Q: The target is a peptidase S1 domain-containing protein from an unclassified Pseudanabaena: MNRWFALILIFIPMSVAAAEQQKSVPVQFQGEWNSNLKHCGTNLNDSRLILSAAHIQFYESNGPIKAIVTEGQFELALISKLSGEGGNWLSYRQYRLSADRSKLTDVTNENSKFVRYRCPKNSK

The starting nanobody, numbered sequentially along its chain, is: QVQLQESGGGLVQAGGSLRLTCALSERTFWFAALGWFRQPPGKEREFVASLIPMIDETHYTDSVKGRFTISRDNAENTLYLQMNSLKTEDTAVYYCAAARTLPVRREEAYLYWGQGTQVTVSS

Structure prediction before any mutation:
């Protein structure tokens, strides 16, 4: 009794990550970031960034995050309503997280990328 | 490279409607602003409408408010300009543009441009 064995190629569809709106900043992007790790926890330079679930803080401006888009685990775009010395304004920023999650690069301007490093957590 | 391509221009009678389409090479969420500008015959290019895709916020020049609608299709990477109640004054070359910075009304903020599509409104 001869039986035909059909080779069944099971294609598991590989979903390509799409841009997704988020209600809060994913945790891997959150924390304190600085271009100089010696200045973590201080206002000694103007590169300090504190990113939380719904708030962003720069050296001389801060505000609520109005919109969040991610693509996969490492790409983030934000619109924030910042307040500072000159009033308030909408700000758009695009960030890329390194694979080891130690670097957050501002990639908003293709010709002027700016790297920040993850600050160690303080016991606060 | 970011690429933009307009289509849907043509000749239309006053009071008619026309829909412009702009195909983008990137998803709309990765731009701070998308916009439509127009250059009337013998005049400088001027702002028409803009959209901030991430917050779905729109802006219009006064002369087109209530007649023109800017919109987008995220699935198709497409920006639209629906133009209703067209007037002869709307005759221009229409350009789509994209920016990674704000503000949204200033031509100088837009770094990526299409080639333009002619819209001619006859009386």
């Amino acid at each position: 009794m001869n039986r035909w064995f059909a080779l069944i190629l099971i294609f598991i569809p590989m979903s390509v990550a799409a841009a997704e709106q988020q209600k809060s900043v994913p945790v891997q992007f959150q924390g304190e970031w600085n271009s100089n790790l010696k200045h973590c926890g201080t206002n000694l330079n103007d590169s300090r960034l504190i990113l939380s679930a719904a708030h962003i803080q720069f050296y001389e401006s801060n505000g609520p995050i109005k919109a969040i888009v991610t693509e996969g685990q490492f790409e983030l775009a934000l619109i924030s309503k910042l307040s500072g010395e000159g009033g308030n304004w909408l700000s758009y920023r695009q960030y890329r997280l390194s694979a080891d999650r130690s670097k957050l690069t501002d990639v908003t301007n293709e010709n002027s990328k700016f790297v920040r490093y993850r600050c160690p957590k303080n016991s606060k | 490279q970011v690429q933009l391509q307009e289509s849907g221009g043509g000749l239309v009678q006053a009071g008619g409607s026309l829909r412009l389409t702009c195909a983008l090479s990137e998803r709309t969420f990765w731009f701070a602003a998308l916009g439509w500008f127009r250059q009337p015959p013998g005049k400088e290019r001027e702002f028409v409408a803009s959209l901030i895709p991430m917050i779905d916020e729109t802006h219009y020049t006064d002369s087109v408010k209530g007649r023109f609608t800017i919109s987008r299709d995220n699935a198709e990477n497409t920006l639209y300009l629906q133009m209703n109640s067209l007037k002869t004054e709307d005759t221009a070359v229409y350009y789509c543009a994209a920016a990674r910075t704000l503000p949204v009304r200033r031509e100088e903020a837009y770094l990526y441009w299409g080639q333009g599509t002619q819209v001619t409104v006859s009386s």

All structures and binding outcomes here are computed, not measured.

What's the predicted binding outcome of A32L+M54S?

A: A large reduction. In the parent sequence, CDR1's A32 touches target Y92, while CDR2's M54 lies against a mostly hydrophobic target patch including A67, V69, I79 and Y92. The variant has no reliable placement. Small, polar serine probably cannot cover that patch, though leucine may also crowd Y92.

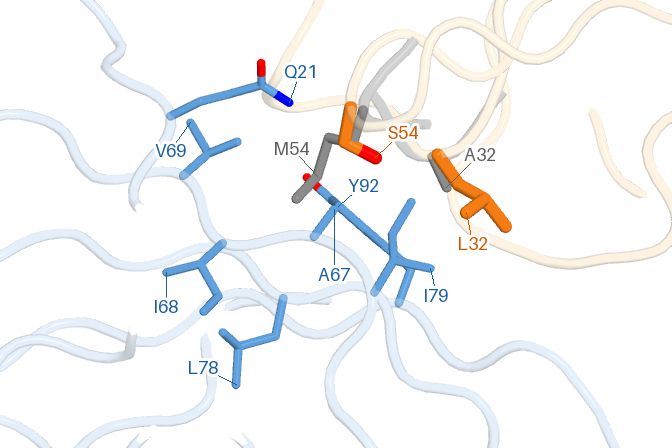
A32L+M54S near target V69, I79 and Y92, with old side chains gray, new ones orange and target residues blue. Throughout, dashed lines are the polar contacts of just the one model drawn; the text counts only contacts that most of the models share.

Q: Is W30H+I55Q predicted to bind more strongly than the parent sequence?

A: No, far more weakly. CDR1's W30 hydrogen-bonds to target E71 and rests against E75, L76, A77 and Q94; CDR2's I55 meets target I79. Both replacements sacrifice hydrophobic surface, which may explain why no dependable binding arrangement emerges.

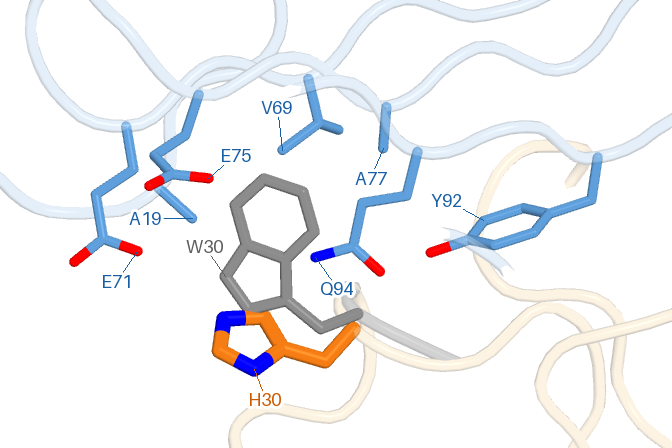
W30H, overlaid on the parent's pose, near target E71, A77 and Q94.

Q: Pick the word for R100H+Y112K's predicted binding: stronger or weaker?

A: Neither; about equal. In CDR3, position 100 trades its salt bridge with target E110 for contact with T108. K112 forms a salt bridge to E110 where tyrosine had a hydrogen bond, perhaps compensating.

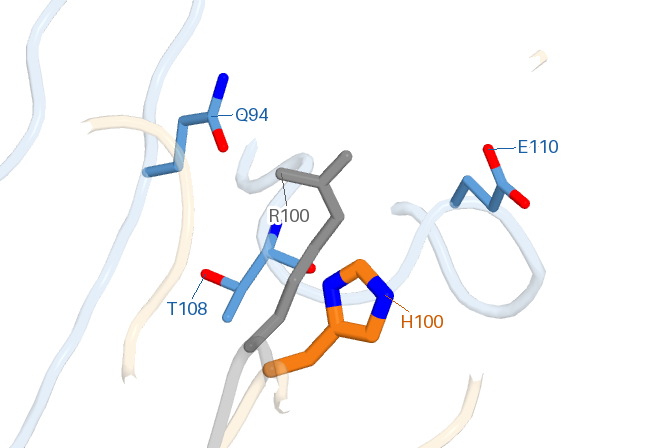
R100H near target T108 and E110.

Q: What's the predicted outcome of R100F+Y112W?

A: A reduction. The binder's F100 leans on target Y92 and T108, but W112 makes no lasting contact. Both bonds to target E110 disappear, and the added aromatic contact apparently cannot make up for them.

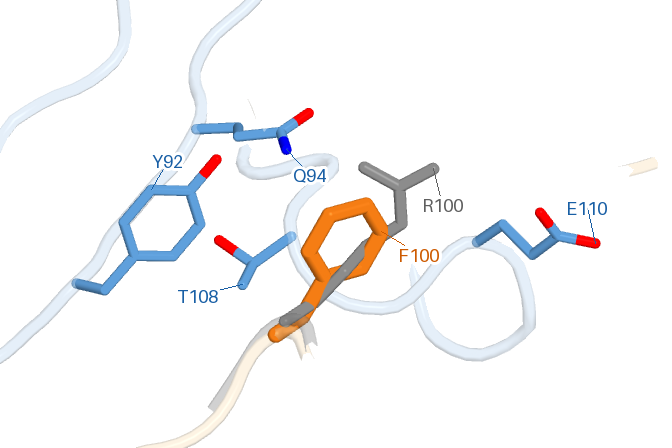
R100F near target Y92, T108 and E110.

Q: Is F31L+R100D predicted to bind more strongly?

A: No, equivalently. CDR1 position 31 only grazes target Y92 with either side chain. The binder's D100 loses the bridge to target E110, while its L102 gains contact with target Y92. That bridge seems dispensable, at least with binder Y112 retained.

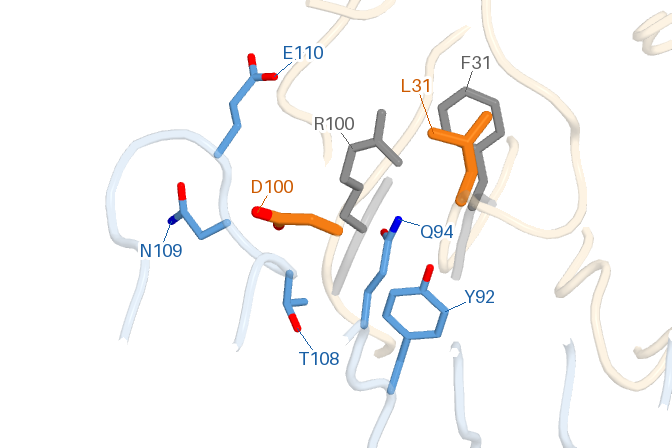
F31L+R100D near target Y92, T108 and E110.

Q: Stronger or weaker in the predictions: L102G+Y112W?

A: Much weaker. Glycine removes the CDR3 side chain resting on target L90, and W112 merely brushes target E110, which tyrosine hydrogen-bonded. The earlier design with Y112W suffers less, suggesting that hydrophobic contact at 102 matters, though neither replacement is tested alone.

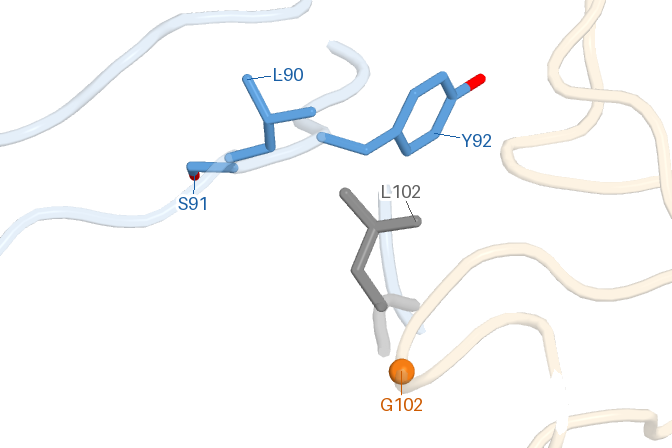
L102G near target L90, S91 and Y92.

Q: What's the predicted outcome of M54V+R100T?

A: A large reduction, with no trustworthy placement. Since the binder can tolerate losing R100's bridge to target E110, M54V is the likelier cause. Valine is hydrophobic but short and branched, probably unable to span the target patch as methionine does.

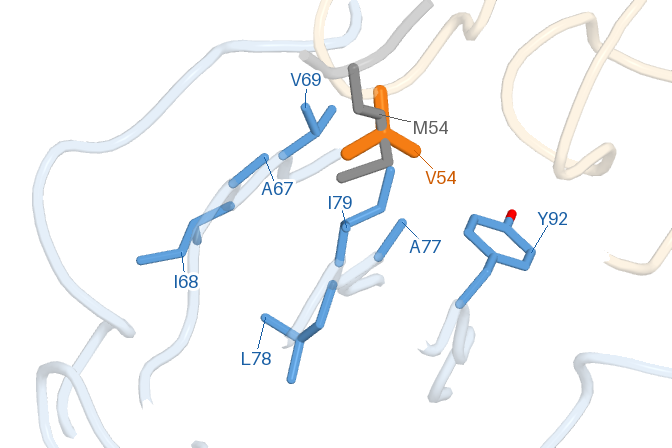
M54V near target V69, A77, I79 and Y92.

Q: Is F29Y+A99T predicted to bind more strongly?

A: Yes, more strongly. In CDR1, tyrosine keeps phenylalanine's contacts with target Q21 and V69 and also reaches A19; its hydroxyl may suit this partly polar spot. CDR3 position 99 makes no persistent contact either way, but neighbouring R100 now rests on target Y92. Either replacement could contribute, and both enter the parent sequence.

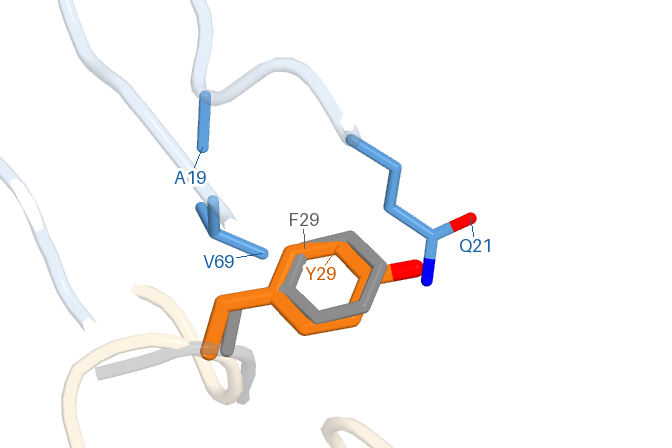
F29Y near target A19, Q21 and V69.

Q: Stronger or weaker in the predictions: A32F+M54A?

A: Much weaker, and the binder has no convincing position. Alanine removes most of the side chain covering the target's hydrophobic patch, while phenylalanine adds bulk where A32 already touches target Y92. Either could be disruptive.

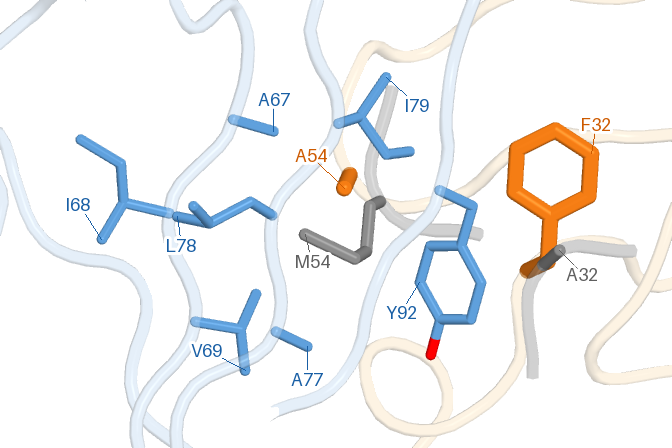
A32F+M54A near target V69, I79 and Y92.

Q: What's the predicted outcome of R27K+R100L?

A: A reduction. CDR1's K27 stays positive but loses arginine's salt bridge to target E71, perhaps through shorter reach. L100 only skims target Y92 and T108, where arginine sat closely, and binder Y112 loses its packing against target E110.

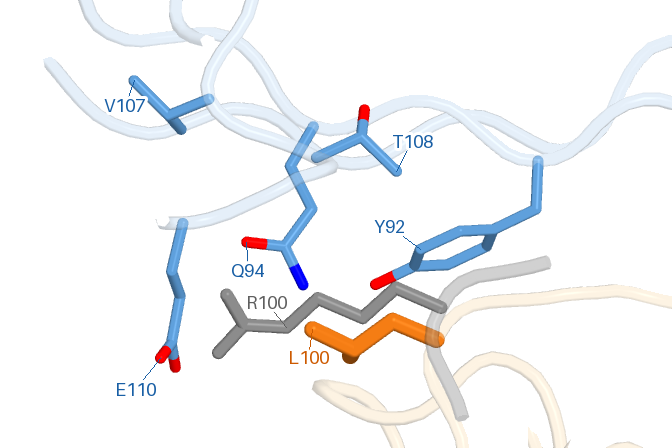
R100L near target Y92, T108 and E110.

Q: Is I55L+L102I predicted to bind more strongly?

A: Yes, more strongly. The binder's L55 settles against target I79, which isoleucine only brushes in the parent sequence. I102 keeps target L90 but loses S91. A better hydrophobic fit at 55 may outweigh that loss, and an approach between negatively charged binder E26 and target E110. Both replacements carry forward.

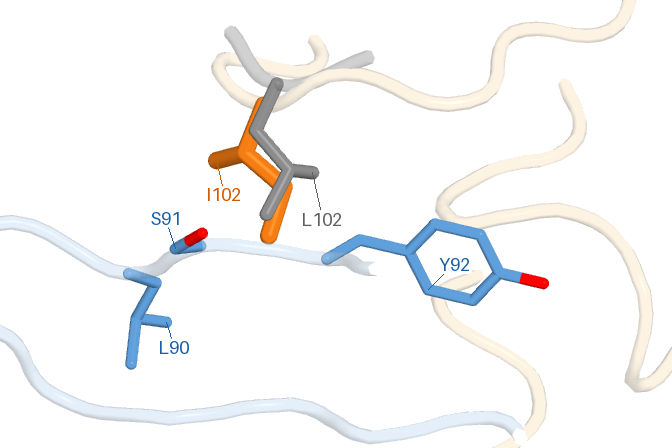
L102I near target L90, S91 and Y92.

Q: Stronger or weaker in the predictions: A32S+I102M?

A: Stronger. The binder's S32 stays small and keeps touching target Y92. Long, flexible M102 extends beyond target L90 to S91 and Y92, plausibly helping. Binder R100 also gains a hydrogen bond to target Q94, though W30 leaves target L76. The parent sequence takes both replacements.

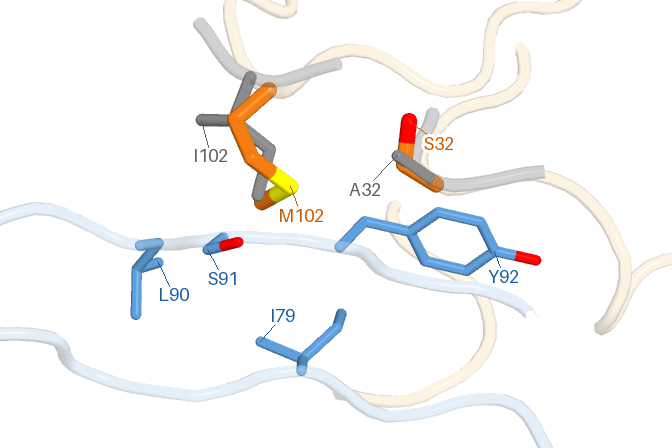
A32S+I102M near target L90, S91 and Y92.

Q: What's the predicted outcome of S32R+Y112P?

A: A large reduction. Proline loses Y112's hydrogen bond and packing with target E110. R32 still touches target Y92, but binder M102 loses target S91 and Y92, and binder W30 loses target V69. Arginine's bulk may displace its neighbours, or proline may distort CDR3.

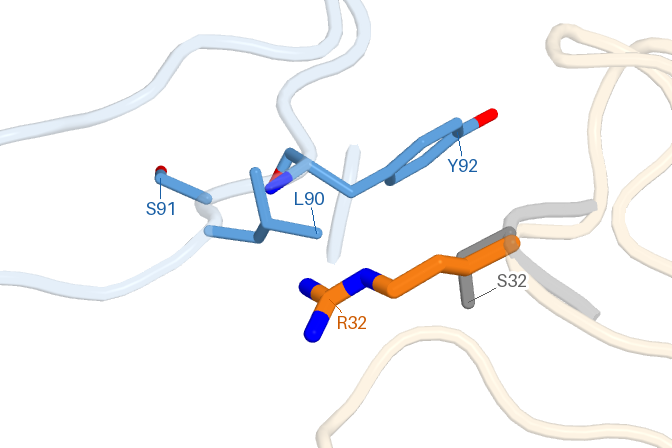
S32R near target L90, S91 and Y92.

Q: Is M54F+R100F predicted to bind more strongly?

A: No, far more weakly, with no credible arrangement. A rigid ring may not fit the target patch that flexible M54 follows. F100 also cannot reproduce arginine's bonds to target Q94 and E110, so the cause remains uncertain.

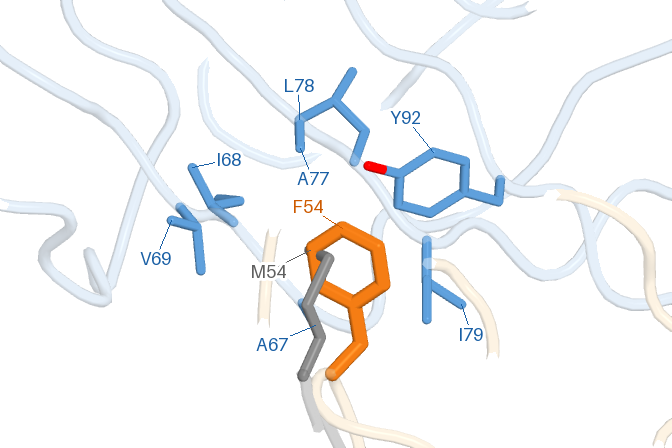
M54F, overlaid on the parent's pose, near target V69, I79 and Y92.

Q: Stronger or weaker in the predictions: S32W+M102V?

A: Much weaker. The binder's W32 adds target I79 and L90 to its Y92 contact, but short V102 loses target S91 and Y92 and scarcely reaches L90. Tryptophan may be intruding on space better filled from CDR3.

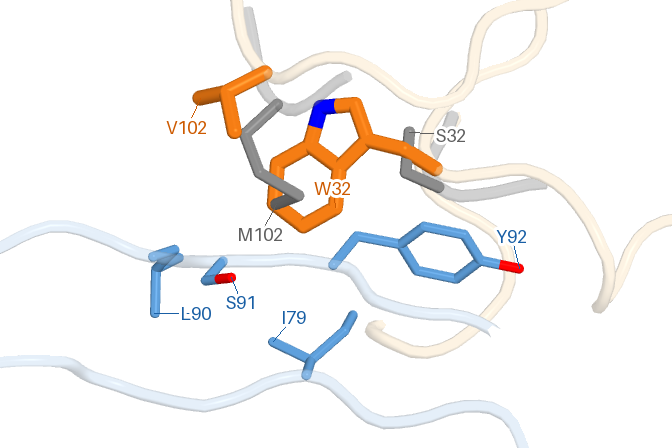
S32W+M102V near target I79, L90 and Y92.

Q: Which design is best overall?

A: The one carrying F29Y+A32S+I55L+A99T+L102M, predicted to bind far better than the start: QVQLQESGGGLVQAGGSLRLTCALSERTYWFSALGWFRQPPGKEREFVASLIPMLDETHYTDSVKGRFTISRDNAENTLYLQMNSLKTEDTAVYYCAATRTMPVRREEAYLYWGQGTQVTVSS

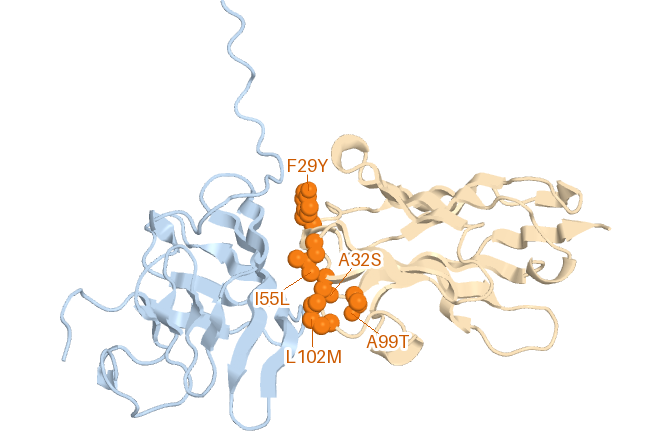
The final complex, with the target pale blue, the binder pale orange and side chains differing from the start as orange spheres.

Q: What does this target want from a binder?

A: The predictions favor hydrophobic coverage of the target's strands around V69, A77, I79, L90 and Y92. On the binder, that means aromatic Y29 and W30, flexible methionines at 54 and 102, and leucine at 55, with small serine or alanine at 32.

They also favor polar partners for the target's glutamates: binder R27 and W30 for E71, and R100 and Y112 for E110. Position 100 has some latitude when tyrosine or lysine occupies 112.

Designs fare poorly when they replace M54 or W30, put bulk at 32, shrink 102 to glycine or valine, or leave target E110 without a partner. Because every replacement comes paired with another, these preferences remain inferences.